Engineer: The target is an IPExxxVDY family protein from Bacteroidota: MKKKKFVIDFDGHQDYTIFNITSSQPDFRIAYLLNKHLGLQLQRDENMLVKKSSNSDPQQFSFFSYTRDMRTTYYLIHDLSDQEPLIKNFFLLIHGFLIELEQNELVTTINKIPEILSVNQLNLIDKQSIRKSQNKSTELLNLILTELEYHILTIAKQKNETKIQLKQTDRERNKRLRSE

The starting minibinder is: SSILESFKSSDKRKVKQPLKDIKTYLEVLKKSFEGNEDIVADSFMDFFDENIESVEGLSSLARDFLKDLHEEIKLMTASEVKAEINELIAELS

In silico complex, binder last:
Amino acid sequence: MKKKKFVIDFDGHQDYTIFNITSSQPDFRIAYLLNKHLGLQLQRDENMLVKKSSNSDPQQFSFFSYTRDMRTTYYLIHDLSDQEPLIKNFFLLIHGFLIELEQNELVTTINKIPEILSVNQLNLIDKQSIRKSQNKSTELLNLILTELEYHILTIAKQKNETKIQLKQTDRERNKRLRSE
Amino acid sequence: SSILESFKSSDKRKVKQPLKDIKTYLEVLKKSFEGNEDIVADSFMDFFDENIESVEGLSSLARDFLKDLHEEIKLMTASEVKAEINELIAELS
Repeated sequence: MKKKKFVIDFDGHQDYTIFNITSSQPDFRIAYLLNKHLGLQLQRDENMLVKKSSNSDPQQFSFFSYTRDMRTTYYLIHDLSDQEPLIKNFFLLIHGFLIELEQNELVTTINKIPEILSVNQLNLIDKQSIRKSQNKSTELLNLILTELEYHILTIAKQKNETKIQLKQTDRERNKRLRSE
Repeated sequence: SSILESFKSSDKRKVKQPLKDIKTYLEVLKKSFEGNEDIVADSFMDFFDENIESVEGLSSLARDFLKDLHEEIKLMTASEVKAEINELIAELS
């Protein structure tokens, strides 16, 4: 007689609010403008790698992040192969809770920035709905979110490895000082 | 952004000295990183912190522009900083 298992399913992408921003400006200037007008402290970190298909080389995305109040994290990313001189696309991804008033204030503020051509909220669709609709834009967005989650874990590992190395270096320095 | 666009709405008589101050600052900064090609944005931060608050002769318009530029430089790669400084100097020449 088989026992039934209780399985708790987590949907990993439901906690994101996602905007597409268009501008002719470079990615660092968009980050600067968002910091200035939204009161963020976006910082550049290692480029994010996105493999769009099993047959393609990974594509580099610039990556900026900022965590506010230990609860809400803002990500700005840009496909570095996007070389359109007049209309470049940027993803602003916000992990955590934003009430509708906060979302509306954010959109209103960004729309007032002269260097920004447009800001539009993107919608996530679950994997079952994606297959039915065959919507390539939603499929790309889910891929980007998956790669973002992997990138965040990779950065966290690298920072932990650096911290371990610094502790080892300090121990070796202290041993030399004691023996001398 | 363009330095000329930053001062577009300002009285032309009031912007001559700020633009000269900016050019002088940028030329000093350029010499700092050309003499040491391995120094990255951190050298700009150290130089800026040491010199921008030395208020002798630096107009408020130049200081405000350079403070904004400094916040933008923090978000650039080293090659982007070099390109931006060279473009700004060329614009002022």

Analyst: All structures and effects on binding described here come from computational prediction, not laboratory measurement.

Engineer: Up, down, or flat: predicted binding after changing the binder's glutamate 80 to tyrosine?

Analyst: Down, by a lot. Glu80, in helix 5, rests against the target's Phe28 and forms a salt bridge with its Arg44, despite lying near the target's negative Asp27. The mutant cannot be placed reliably, so its contacts are unknown. Losing the charge that pairs with Arg44, or adding a bulky ring, may be responsible.

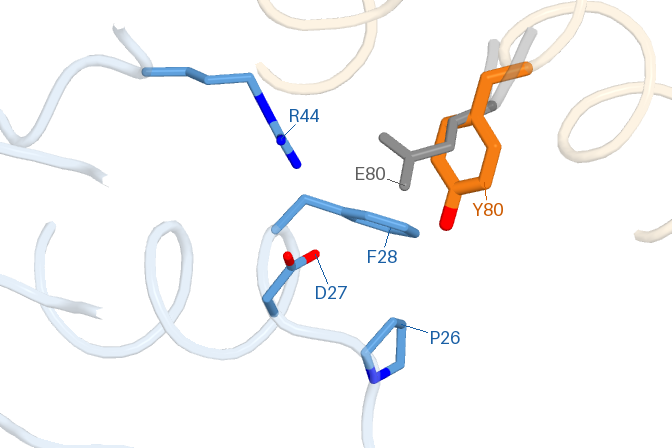
Glutamate 80 (gray) to tyrosine (orange), overlaid on the earlier pose, with target residues Asp27, Phe28 and Arg44 in blue. Each close-up shows one of several predicted models, with close polar atoms joined by dashes; a bond that most other predictions lack is treated as absent in the text.

Engineer: Could leucine 75 to lysine give the binder a tighter hold?

Analyst: No, a much looser hold is predicted. Leu75, in helix 4, nestles against the target's Phe28, Ala31, Tyr32 and Phe64, and makes a backbone hydrogen bond to its Arg44. With lysine, no dependable binding arrangement emerges. Burying a charge among those largely nonpolar side chains is probably costly.

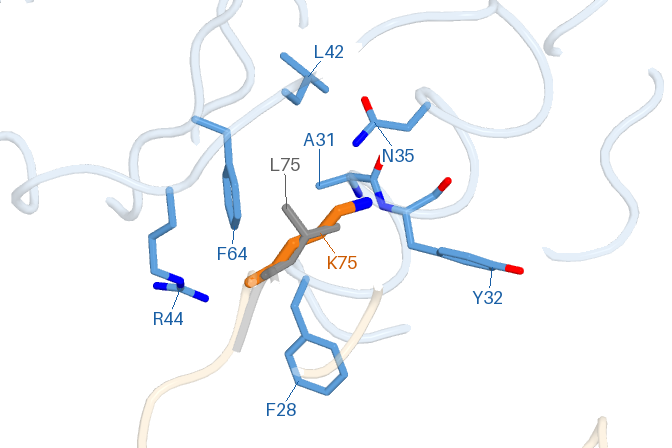
Leucine 75 to lysine, with target Phe28, Ala31, Tyr32 and Phe64.

Engineer: Predict the consequence of methionine 76 to aspartate plus glutamate 80 to tyrosine for target engagement.

Analyst: Probably far weaker engagement. Met76, in the loop after helix 4, lies against target Phe28, a ring that should suit methionine better than a short acid. The mutant's position is uncertain, though, and Tyr80 is already damaging alone, so the aspartate's share is unknown.

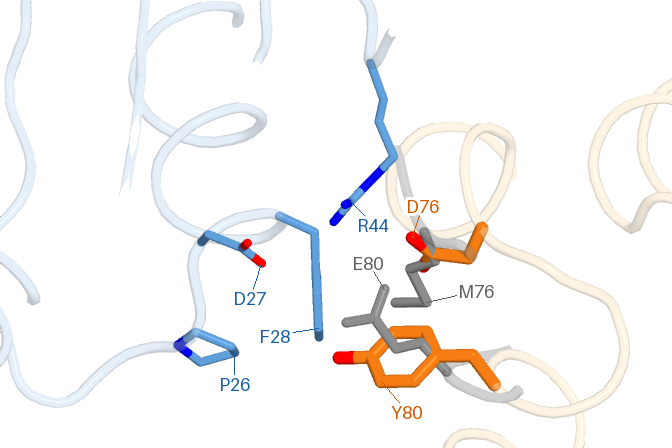
Methionine 76 to aspartate and glutamate 80 to tyrosine, with target Asp27, Phe28 and Arg44.

Engineer: Does the mutant with leucine 75 to lysine and glutamate 80 to proline gain or lose affinity against the reference, our best design so far?

Analyst: It loses a great deal of predicted affinity and has no reliable placement. Lys75 alone could account for that. Proline also cannot form Glu80's salt bridge with target Arg44, and it may distort helix 5.

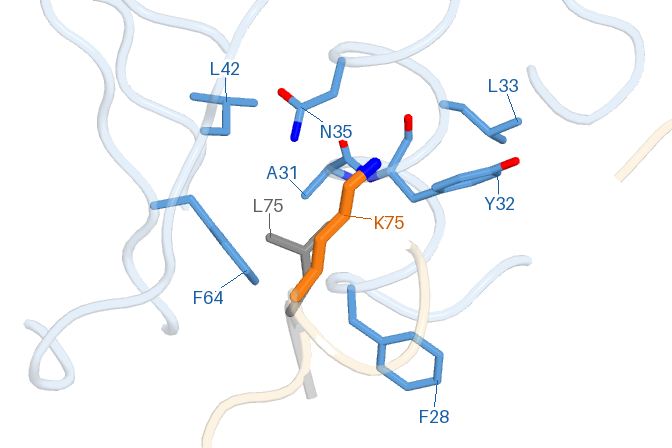
Leucine 75 to lysine, with target Phe28, Ala31, Tyr32 and Phe64.

Engineer: Is modelled binding up, down, or flat after changing the binder's valine 28 to lysine?

Analyst: Up. This helix 2 position has no lasting contact with the target as either valine or lysine, so contacts don't explain the gain. The mutant becomes the reference, and Lys28 carries forward.

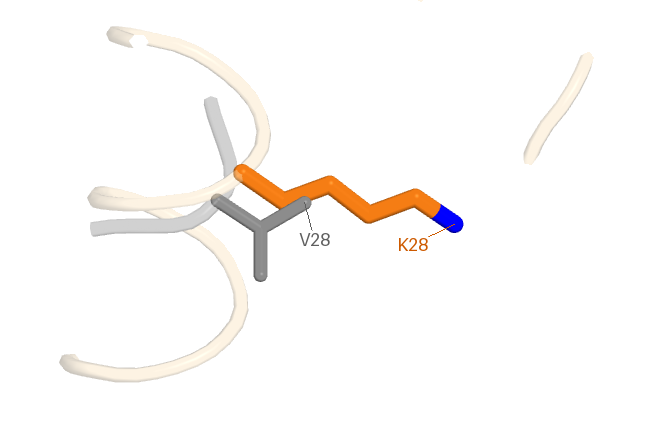
Binder valine 28 to lysine, with no target residue close enough to draw.

Engineer: Could methionine 76 to leucine with glutamate 84 to arginine tighten the hold?

Analyst: No, the computed hold is far looser. In the reference, Met76 touches target Phe28, and Glu84 in helix 5 forms a salt bridge with target Arg29. The mutant's contacts are too uncertain to describe. Arginine could turn that attraction into repulsion, and branched leucine might fit the ring less well, but their effects cannot be separated.

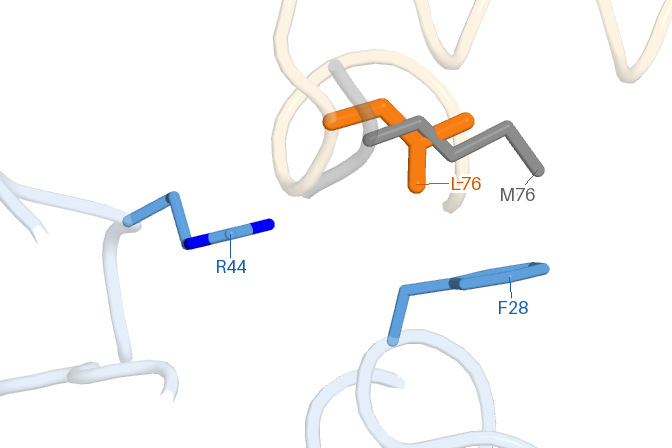
Methionine 76 to leucine, with target Phe28 and Arg44.

Engineer: What do you predict for engagement after leucine 75 to glycine?

Analyst: Probably much weaker engagement, with no clear docking position. Glycine adds no charge, but removes the side chain that meets the target's Phe28, Ala31, Tyr32 and Phe64. That suggests the patch needs filling, although glycine may also loosen helix 4.

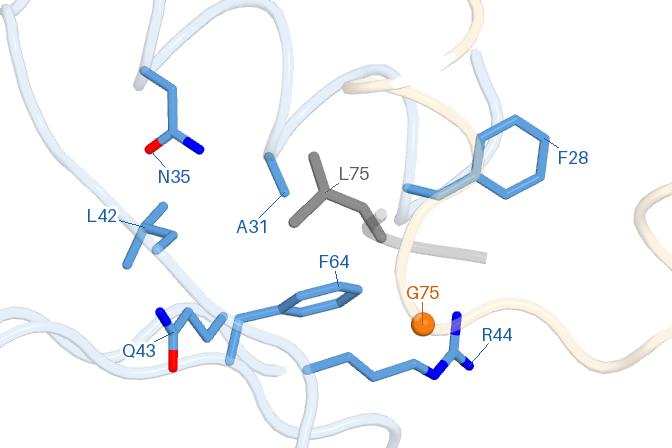
Leucine 75 to glycine, with target Phe28, Ala31 and Phe64.

Engineer: Explain whether glutamate 72 to isoleucine with leucine 75 to valine gains or loses affinity.

Analyst: It loses predicted affinity heavily. In helix 4, Ile72 keeps Glu72's contacts with target Phe28 and Tyr32 but drops the salt bridge to target Arg29. Val75 keeps the backbone hydrogen bond and most of leucine's partners, yet no longer reaches Tyr32. Hydrophobic character alone seems insufficient. Both new residues also branch near the backbone, which helices tend to disfavor, and either could be responsible.

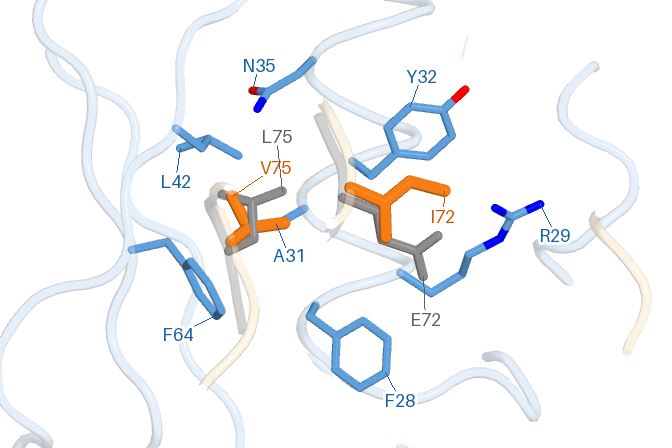
Glutamate 72 to isoleucine and leucine 75 to valine, with target Phe28, Arg29, Tyr32 and Phe64.

Engineer: Up, down, or flat: leucine 75 to arginine together with methionine 76 to leucine?

Analyst: Sharply down, in the prediction. Leu75 covers the target's nonpolar patch and Met76 leans on its Phe28, whereas the mutant finds no convincing fit. A charge at 75 is a plausible cause, as with lysine, though Leu76 may contribute.

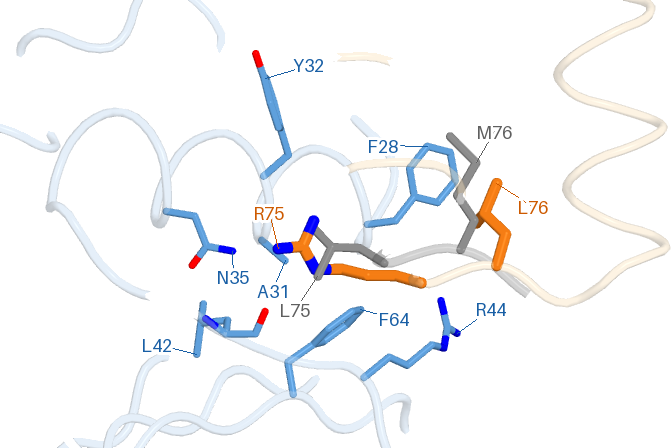
Leucine 75 to arginine and methionine 76 to leucine, with target Phe28, Tyr32 and Phe64.

Engineer: Could the binder's phenylalanine 44 to isoleucine give a tighter hold?

Analyst: No, the expected hold stays similar. Neither side chain at this helix 3 position consistently touches the target, and both are hydrophobic, which may be why the swap is tolerated. The reference keeps Phe44.

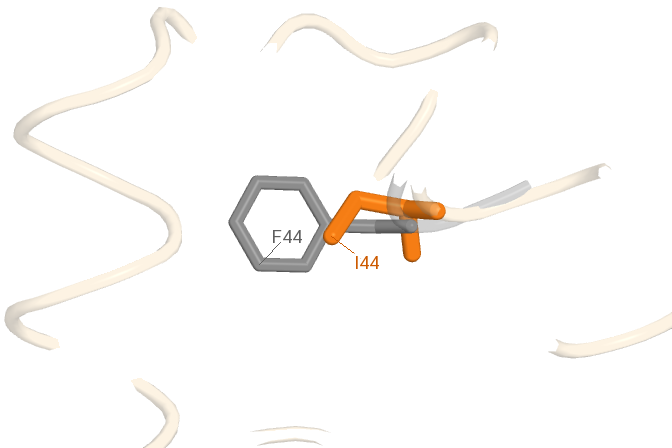
Binder phenylalanine 44 to isoleucine, with no target residue within drawing range.

Engineer: Predict what glutamate 71 to alanine plus glutamate 72 to glycine does to engagement.

Analyst: Probably far weaker engagement. In helix 4, Ala71 still meets target Tyr32, as Glu71 does. Gly72 only grazes that ring, and loses both the contact with target Phe28 and the salt bridge to target Arg29. This points toward position 72, though the paired edits cannot prove it.

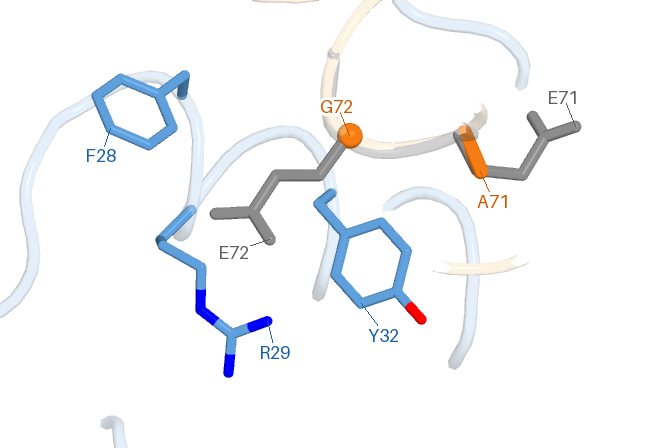
Glutamate 71 to alanine and glutamate 72 to glycine, with target Phe28, Arg29 and Tyr32.

Engineer: Does leucine 66 to isoleucine with glutamate 72 to methionine gain or lose affinity against the reference?

Analyst: It gains predicted affinity. Position 66, in helix 4, has no stable target contact before or after. Met72 gives up the salt bridge but lies against the target's Arg29 as well as its Phe28 and Tyr32. A long, flexible, nonpolar chain may suit those rings and arginine's hydrocarbon stem. Elsewhere, binder Ile3 now touches Arg29, while Leu75 loses contact with Phe28. Neither edit can be credited alone, and both join Lys28 in the new reference.

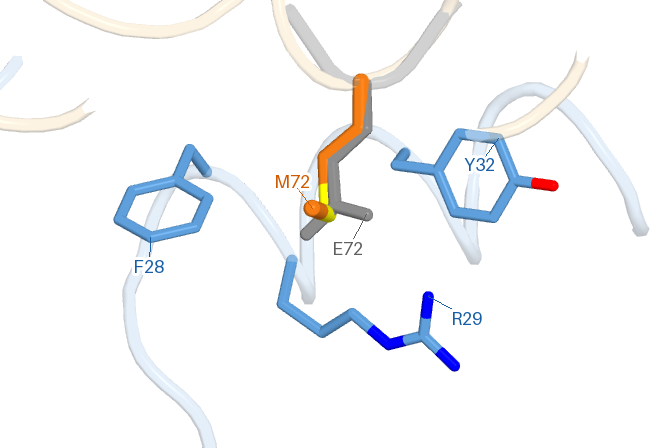
Glutamate 72 to methionine, with target Phe28, Arg29 and Tyr32.

Engineer: Up, down, or flat after leucine 75 to methionine and glutamate 80 to aspartate?

Analyst: Computed binding is far down. Met75 retains target Ala31, Tyr32 and the backbone hydrogen bond, but loses Phe64. Asp80 still touches target Phe28 and remains near the like-charged Asp27, now without the bridge to Arg44. Binder Glu71 also loses its Tyr32 contact. Both edits preserve the general chemistry, so shape at 75, reach at 80, or both appear to matter.

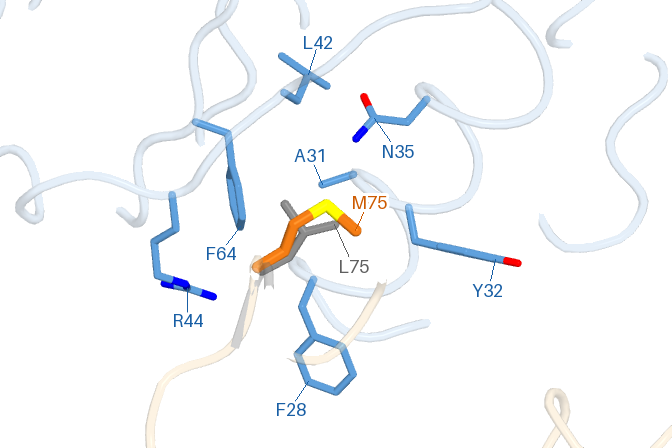
Leucine 75 to methionine, with target Ala31, Tyr32, Arg44 and Phe64.

Engineer: Could serine 6 to aspartate make the binder hold more tightly?

Analyst: No, the modelled hold is about the same. This helix 1 position makes no persistent target contact in either form, so the added charge presumably has little to act on. Ser6 stays.

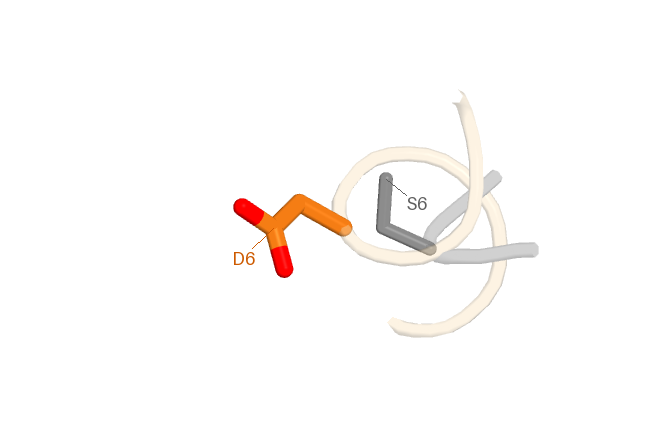
Serine 6 to aspartate, with no target residue near enough to show.

Engineer: Predict engagement after isoleucine 3 to methionine with leucine 75 to lysine.

Analyst: Probably much weaker. In the reference, Ile3 sits in a loop against target Arg29, and Leu75 meets the target's Ala31, Tyr32 and Phe64. No trustworthy complex emerges for the mutant, as with every Lys75 mutant, so this says little about Met3.

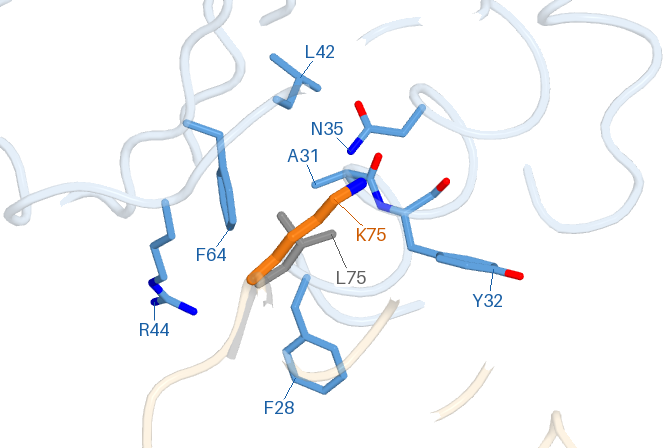
Leucine 75 to lysine, with target Ala31, Tyr32 and Phe64.

Engineer: Which design is best overall?

Analyst: The one combining valine 28 to lysine, leucine 66 to isoleucine and glutamate 72 to methionine. It is predicted to bind far better than the start, and its interface is modelled with confidence. Its sequence is: SSILESFKSSDKRKVKQPLKDIKTYLEKLKKSFEGNEDIVADSFMDFFDENIESVEGLSSLARDFIKDLHEMIKLMTASEVKAEINELIAELS

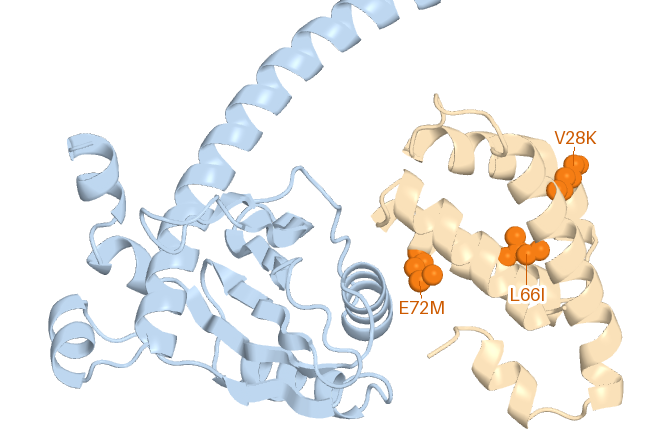
The final complex, with the target pale blue, the binder pale orange and side chains that differ from the start as orange spheres.

Engineer: What does this target want from a binder?

Analyst: The predictions favor well-fitted nonpolar side chains on the target's Phe28, Ala31, Tyr32 and Phe64, supplied mainly by helix 4 and the following loop. Leucine at binder position 75 is the clearest preference: lysine and glycine each fare badly alone, as do valine, methionine and arginine alongside other edits. At 72, methionine is favored in company with Ile66, and a salt bridge from there to target Arg29 appears dispensable. At 80, glutamate offers the charge and length to reach target Arg44.

Binder Met76, Glu71 and Ile3 complete the interface, though their individual importance is unresolved, and Lys28 helps without steady contact. The predictions argue against charge or an empty space at 75 and tyrosine at 80 and, less certainly, against stripping the side chain from 72, shortening 80 or reversing the charge at 84.